Side-Chain Changes in a Minibinder for a DUF4390 Protein

The target was a DUF4390 domain-containing protein from Bacteroidota. Its site spanned several strands, the surrounding loops and some helical residues. The binder was a 71-residue miniprotein with two helices. All structures and binding outcomes described here were predicted by computer, and none was measured.

Target sequence: MEQIKIIFFVLASFFGIEEGKIAADKTTVSVYPQNKRIEIIQEDLFTVIQSKKDSILVLEQWNNLLFWKERNTNWSKELNGFTAKNFSITYTENTIKPNLTLTYLKEEDLRALGIWYNAESNRFSINHIPRNNIESESGKLIDNYWNFDGVKSFSFTIEPFLKMSEDYKKFKVPLKELLAKYKKE

Starting binder: SKILEEILAILEEMLAILEEMADAFMDLMIENENSGKLTPETRKEFVDTSNSISETYEIVRQMAYDVLKAQ

A model of the two together, with the target as the first chain:
């Protein structure tokens, strides 16, 4: 099972890397039923730094993610039901946006990402979890479920860290700032 | 501490169970919707149950966070 949670919040979870240290304040999931494609874009990457050792570990993890292909890094098992999987990082004007693209075979396979499909009504649905601060212009929140018409592309955003405790916020460091300070190659 | 680590493990297991319950409930709701068994009365029961699962999930999630903060 898994609703929209850990796999979308921590960048390393795409690859089954334990102890993920890089998170995204905002994740956008877009589903294109016409092509059976999924695009997951993460924005405002950050980490939590409480010691000098934390910075070293974060930078090591970032390099592993950048070179995931060269290092033959395995995809997480949650992605086993998808094909044409690609992870890339877009660098545009001071922004760092990881992007994961997937192709699904059957709409039922989207359950691995916390997305349900009702074939009789051609409708996709996700559970609304209040702390995840899910929003969608293309969806309709009815009771505790976001609903999406399956004839059109749709998207939703997840911002699970909006209510992060003040204790963690004071140690929060944007990844871009950390990379700029310790620039490598 | 060892006690806090054990409590955290229990709370994480509770979250996993609640997630499984939410998933199963979504499946059941879709099945009842498609079979025409979703009357106004039964829909209210499903919504109330869904709200209860979500509220319990948030309570346990907060407890787990509180345990992490105490470490």
């Amino acid at each position: 099972m898994e609703q929209i949670k850990i796999i979308f919040f921590v960048l390393a979870s795409f690859f089954g890397i334990e102890e993920g240290k890089i998170a995204a304040d905002k994740t956008t999931v877009s589903v294109y039923p016409q092509n059976k494609r999924i695009e997951i874009i993460q924005e405002d990457l950050f980490t939590v730094i409480q010691s000098k050792k934390d910075s070293i570990l974060v930078l090591e993890q970032w390099n592993n993610l950048l070179f995931w292909k060269e290092r033959n890094t395995n995809w997480s098992k949650e992605l086993n039901g998808f094909t044409a999987k690609n992870f890339s990082i877009t660098y545009t004007e001071n922004t760092i946006k990881p992007n994961l693209t997937l192709t699904y075979l059957k709409e039922e396979d989207l359950r691995a990402l916390g997305i349900w499909y009702n074939a009789e009504s051609n409708r996709f649905s996700i559970n609304h979890i209040p702390r995840n601060n899910i929003e969608s212009e293309s969806g309709k929140l009815i009771d505790n479920y976001w609903n999406f018409d399956g004839v059109k592309s749709f998207s939703f955003t997840i911002e699970p860290f909006l209510k992060m405790s003040e204790d963690y916020k004071k140690f929060k460091v944007p990844l871009k700032e950390l990379l700029a300070k310790y620039k490598k190659e | 501490s060892k006690i806090l680590e054990e409590i955290l493990a229990i709370l994480e297991e509770m979250l996993a169970i609640l997630e499984e319950m939410a998933d199963a409930f979504m499946d059941l709701m879709i099945e009842n919707e498609n079979s025409g068994k979703l009357t106004p009365e039964t829909r209210k029961e499903f919504v109330d149950t869904s709200n209860s699962i979500s509220e319990t999930y948030e309570i346990v999630r907060q407890m787990a966070y509180d345990v992490l903060k105490a470490q």

Each mutant was built from, and compared with, the best design so far, called the baseline. The first baseline was the starting binder, which could not be placed reliably on the target.

D23→M, in the binder's first helix, was predicted to diminish binding. It exchanged a short acidic side chain for a flexible, nonpolar one. Neither version had a dependable position on the target, so contacts could not explain the difference.

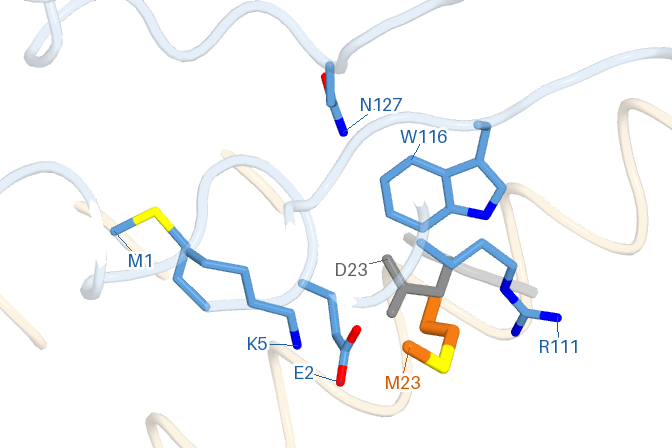
Binder mutation D23→M, with the old side chain in gray, the new one in orange and target residues, including R111, W116 and N127, in blue. In every panel, a dashed line is a polar contact in that particular model; the text follows the consensus of the predictions, so the two can differ.

D23→L was also predicted to diminish binding, and the placement again stayed uncertain. Two nonpolar replacements had now fallen short of aspartate, suggesting that its charge or small size mattered. The starting binder remained the baseline.

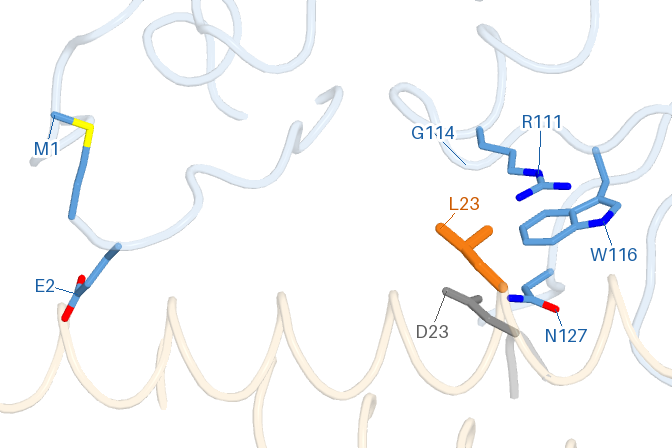
D23→L with target residues including R111, W116 and N127.

M29→Y + Y57→F, one mutation in each helix, was predicted to boost binding greatly and became the baseline. The binder now had a well-defined position. Its Y29 hydrogen-bonded to target D143 and rested against target D143 and Y145, while its F57 made no consistent contact. Tyrosine offers a ring and a hydroxyl that methionine lacks, a plausible fit for this aromatic and acidic patch, but the double mutant could not apportion the credit.

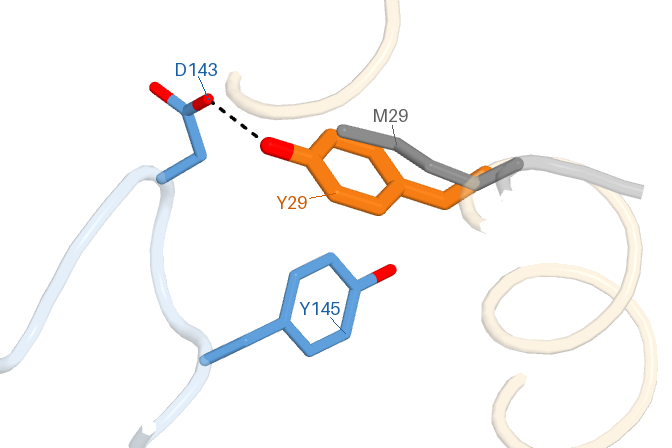
M29→Y beside target D143 and Y145.

N34→Y, in the first helix, sharply diminished predicted binding. Asparagine had hydrogen-bonded to target N118 and lain against target E120, whereas the mutant could not be positioned with confidence. The bulky ring probably could not reproduce that short polar link.

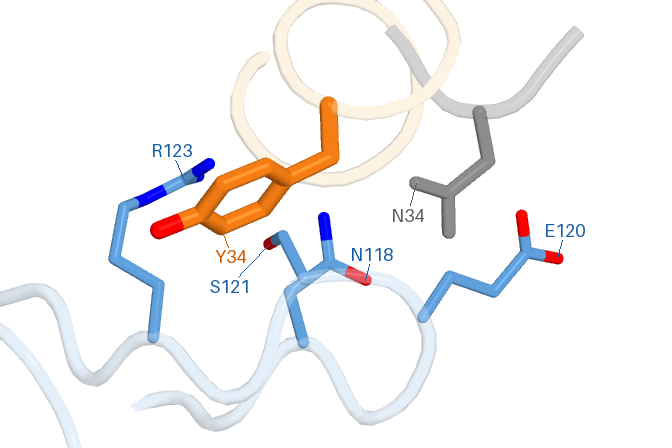
N34→Y overlaid on the baseline pose, with target N118, E120, S121 and R123.

In the second helix, R43→V was predicted to diminish binding severely. Arginine had formed a salt bridge with target D143, and with valine the binder's placement became uncertain. Valine has neither the reach nor the charge for that pairing, which likely explained the loss.

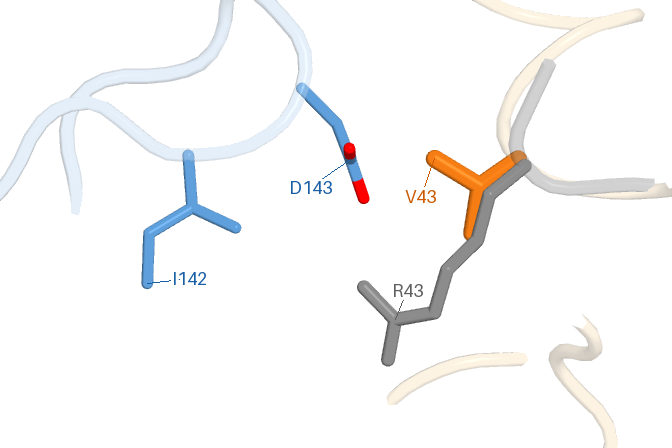
R43→V overlaid on the baseline pose, with target I142 and D143.

Y29→K + S54→M greatly diminished predicted binding as well. Lysine still touched target Y145, but it lost the hydrogen bond to target D143 and brought a positive charge near target R123. Methionine, in the second helix, only grazed the area around target P130, much as serine had. The binder shifted, its F57 meeting target I129 and its E33 losing a hydrogen bond to target N118. Charge repulsion may have contributed, though neither mutation was tested alone.

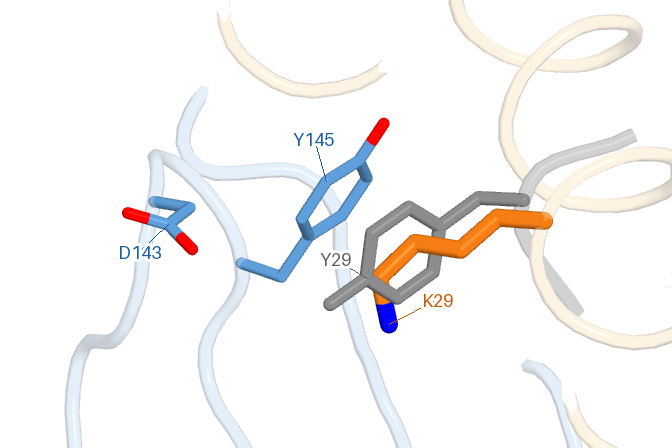
Y29→K beside target D143 and Y145.

E19→A left predicted binding about the same and was not kept. This first-helix glutamate had only brushed target I6, and alanine made no lasting contact, so there was apparently little to lose.

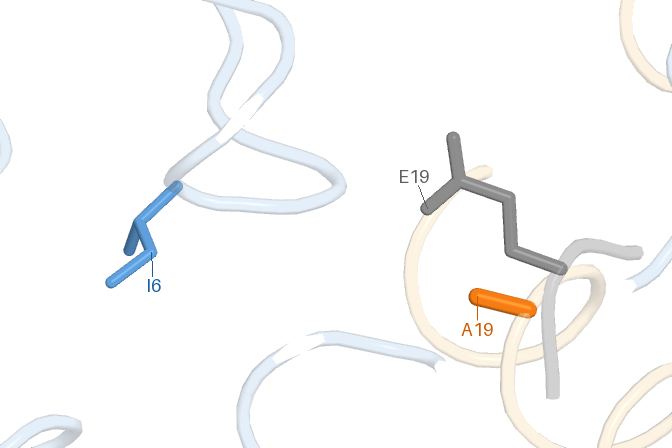
E19→A near target I6.

M26→I was predicted to diminish binding by a wide margin. From the first helix, methionine had nestled among the target strand residues W116, S125, I126, N127 and Y145. The mutant had no reliable placement. Isoleucine is similarly nonpolar, but it branches next to the backbone, and that shorter, stiffer shape probably fitted poorly.

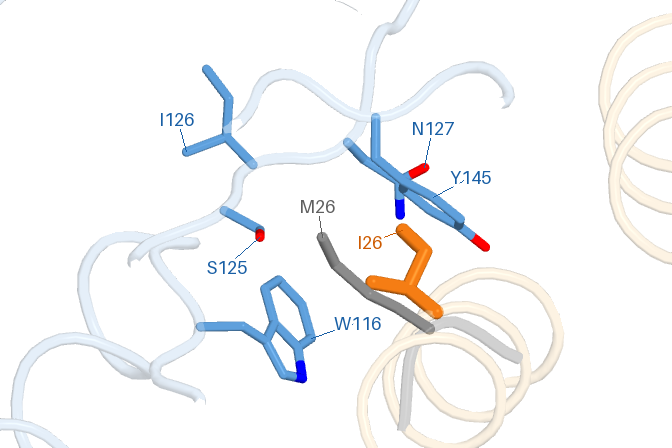
M26→I overlaid on the baseline pose, with target W116, S125, I126, N127 and Y145.

With D23→I + E58→Q, predicted binding was again much diminished. Isoleucine lay against target W116, as aspartate had. In the second helix, glutamine made fuller contact with target R131 than glutamate had, while binder R61 lost its contact with that residue. These modest changes did not readily explain so large a drop. The result agreed with the earlier losses at position 23, but either mutation could have been responsible.

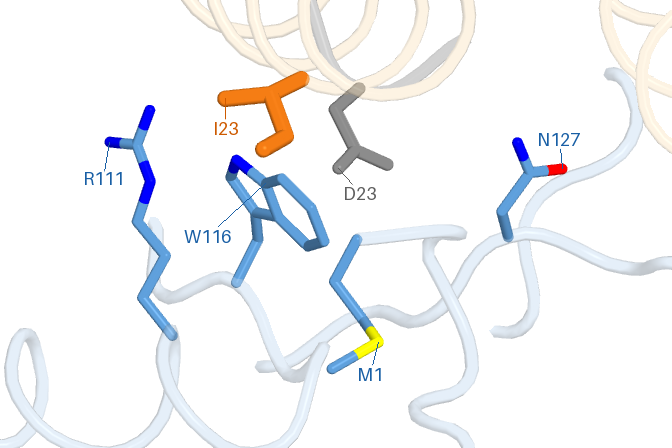
D23→I with target M1, R111, W116 and N127.

Y65→R, late in the second helix, made little difference to predicted binding, and the baseline stood. Tyrosine had leaned on target S165 and Y168, while arginine found no regular partner. Those contacts seemed dispensable, a reminder that touching the target need not mean contributing much.

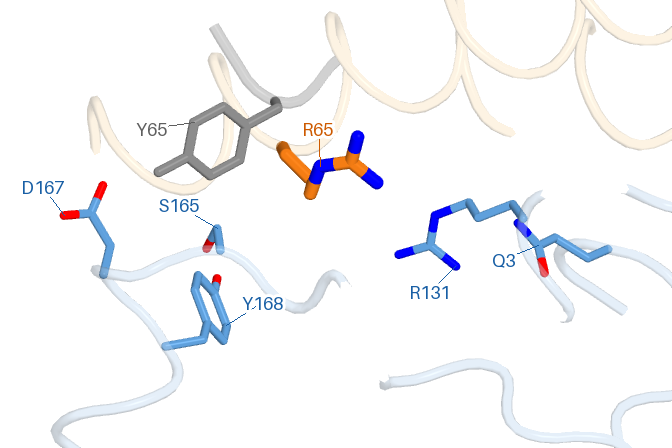
Y65→R with target residues including S165, D167 and Y168.

The charge reversal E33→R was predicted to diminish binding heavily. This first-helix glutamate had made a hydrogen bond to target N118 and a salt bridge with target R123. With arginine, the binder no longer settled convincingly, probably because an attraction had become a repulsion.

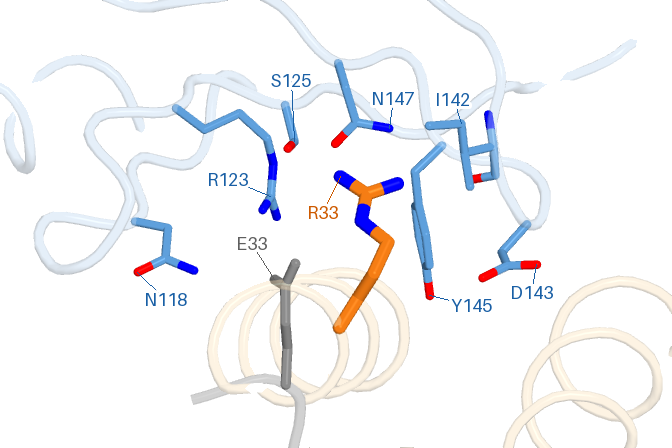
E33→R overlaid on the baseline pose, with target residues including N118 and R123.

M26→H was predicted to boost binding and was carried forward. Histidine kept methionine's contacts with target W116, S125, I126 and Y145, though not N127, and added a hydrogen bond to S125 as the binder shifted. Unlike isoleucine, histidine is unbranched next to the backbone, and its flat ring plausibly filled the space while satisfying a polar group there.

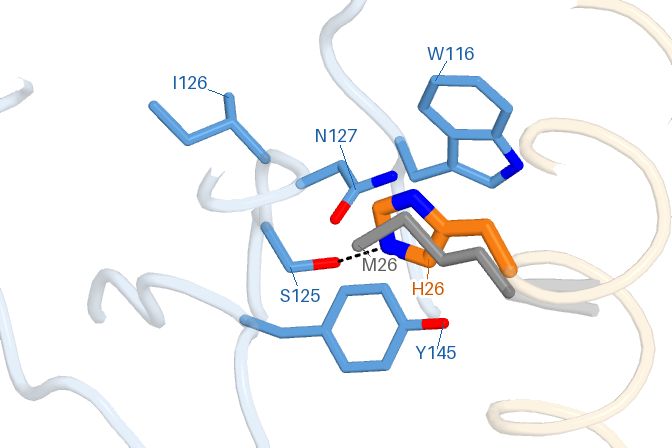
M26→H among target W116, S125, I126, N127 and Y145.

F57→Y, which restored the starting residue, boosted predicted binding and gave the next baseline. Phenylalanine had by then been touching target F8, whereas tyrosine lay against target P130. The binder moved again: its A22 backbone hydrogen-bonded to target N127, its H26 reached the same residue, and its S50 met target I129. Binder E58 lost a salt bridge with target R131, but binder R61 also drew away from that like charge. The benefit may therefore have come from reseating the whole interface. It also suggested that Y29 had driven the earlier double mutant's gain, although the background now differed.

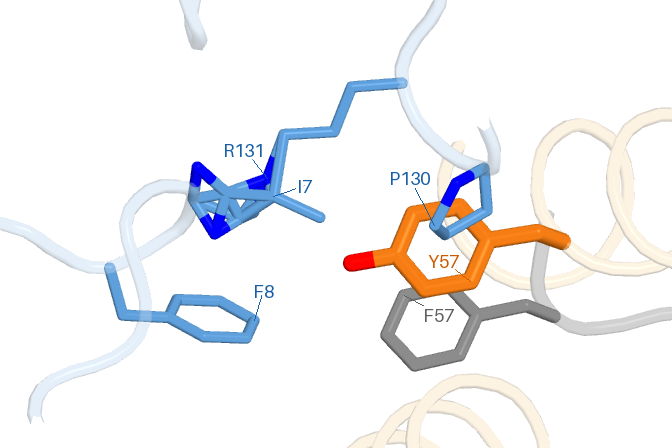
F57→Y with target I7, F8, P130 and R131.

R43→Y was predicted to diminish binding steeply. Tyrosine still touched target D143, but with a hydrogen bond in place of the salt bridge. Binder Y29 left D143 for target N147, binder S50 lost target I129, and binder F46 gained contact with target Y145. Together with the valine mutant, this pointed to a need for positive charge at position 43.

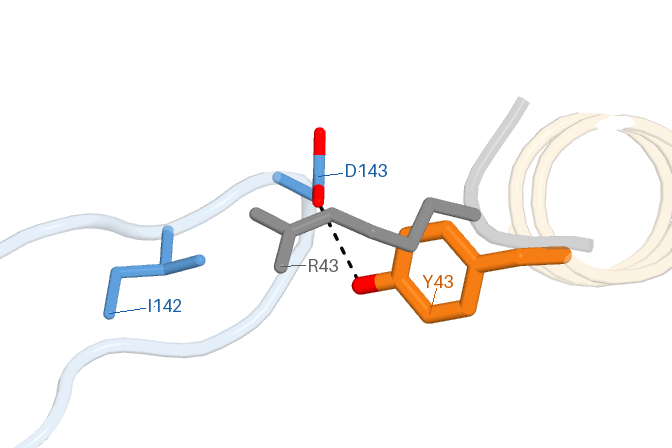
R43→Y beside target I142 and D143.

Predicted binding was essentially unchanged by E13→A, which was not retained. Neither side chain at this first-helix position engaged the target consistently.

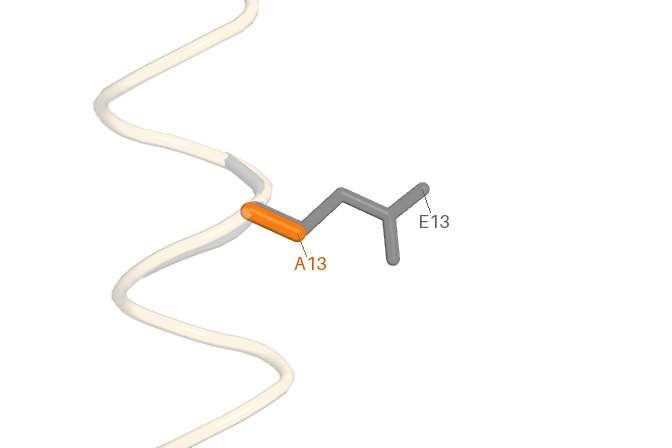
E13→A, with no target residue near enough to be drawn.

The best design overall was the baseline reached with F57→Y. It differed from the start only by M26→H + M29→Y, was predicted to bind far better, and had a confidently modelled interface.

Final binder: SKILEEILAILEEMLAILEEMADAFHDLYIENENSGKLTPETRKEFVDTSNSISETYEIVRQMAYDVLKAQ

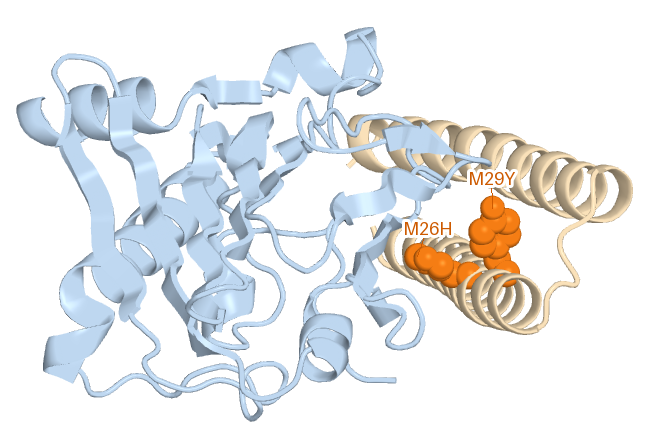
The final complex, with the target in pale blue, the binder in pale orange and side chains that differ from the start as orange spheres.

For this target, the predictions favored an interface carried by binder positions 26, 29, 33, 34 and 43. Position 26 did best with histidine, which could both fit against the target's strands and hydrogen-bond there. Tyrosine at 29 and arginine at 43 converged on target D143, while glutamate at 33 paired with target R123 and a compact asparagine at 34 bonded to target N118. Aspartate was preferred at 23, and tyrosine over phenylalanine at 57 once H26 was present. Positions 13, 19 and 65 tolerated the mutations tried. The predictions argued against nonpolar residues at 23, branching near the backbone at 26, positive charge at 33 and possibly 29, a bulky ring at 34, and loss of the charge at 43.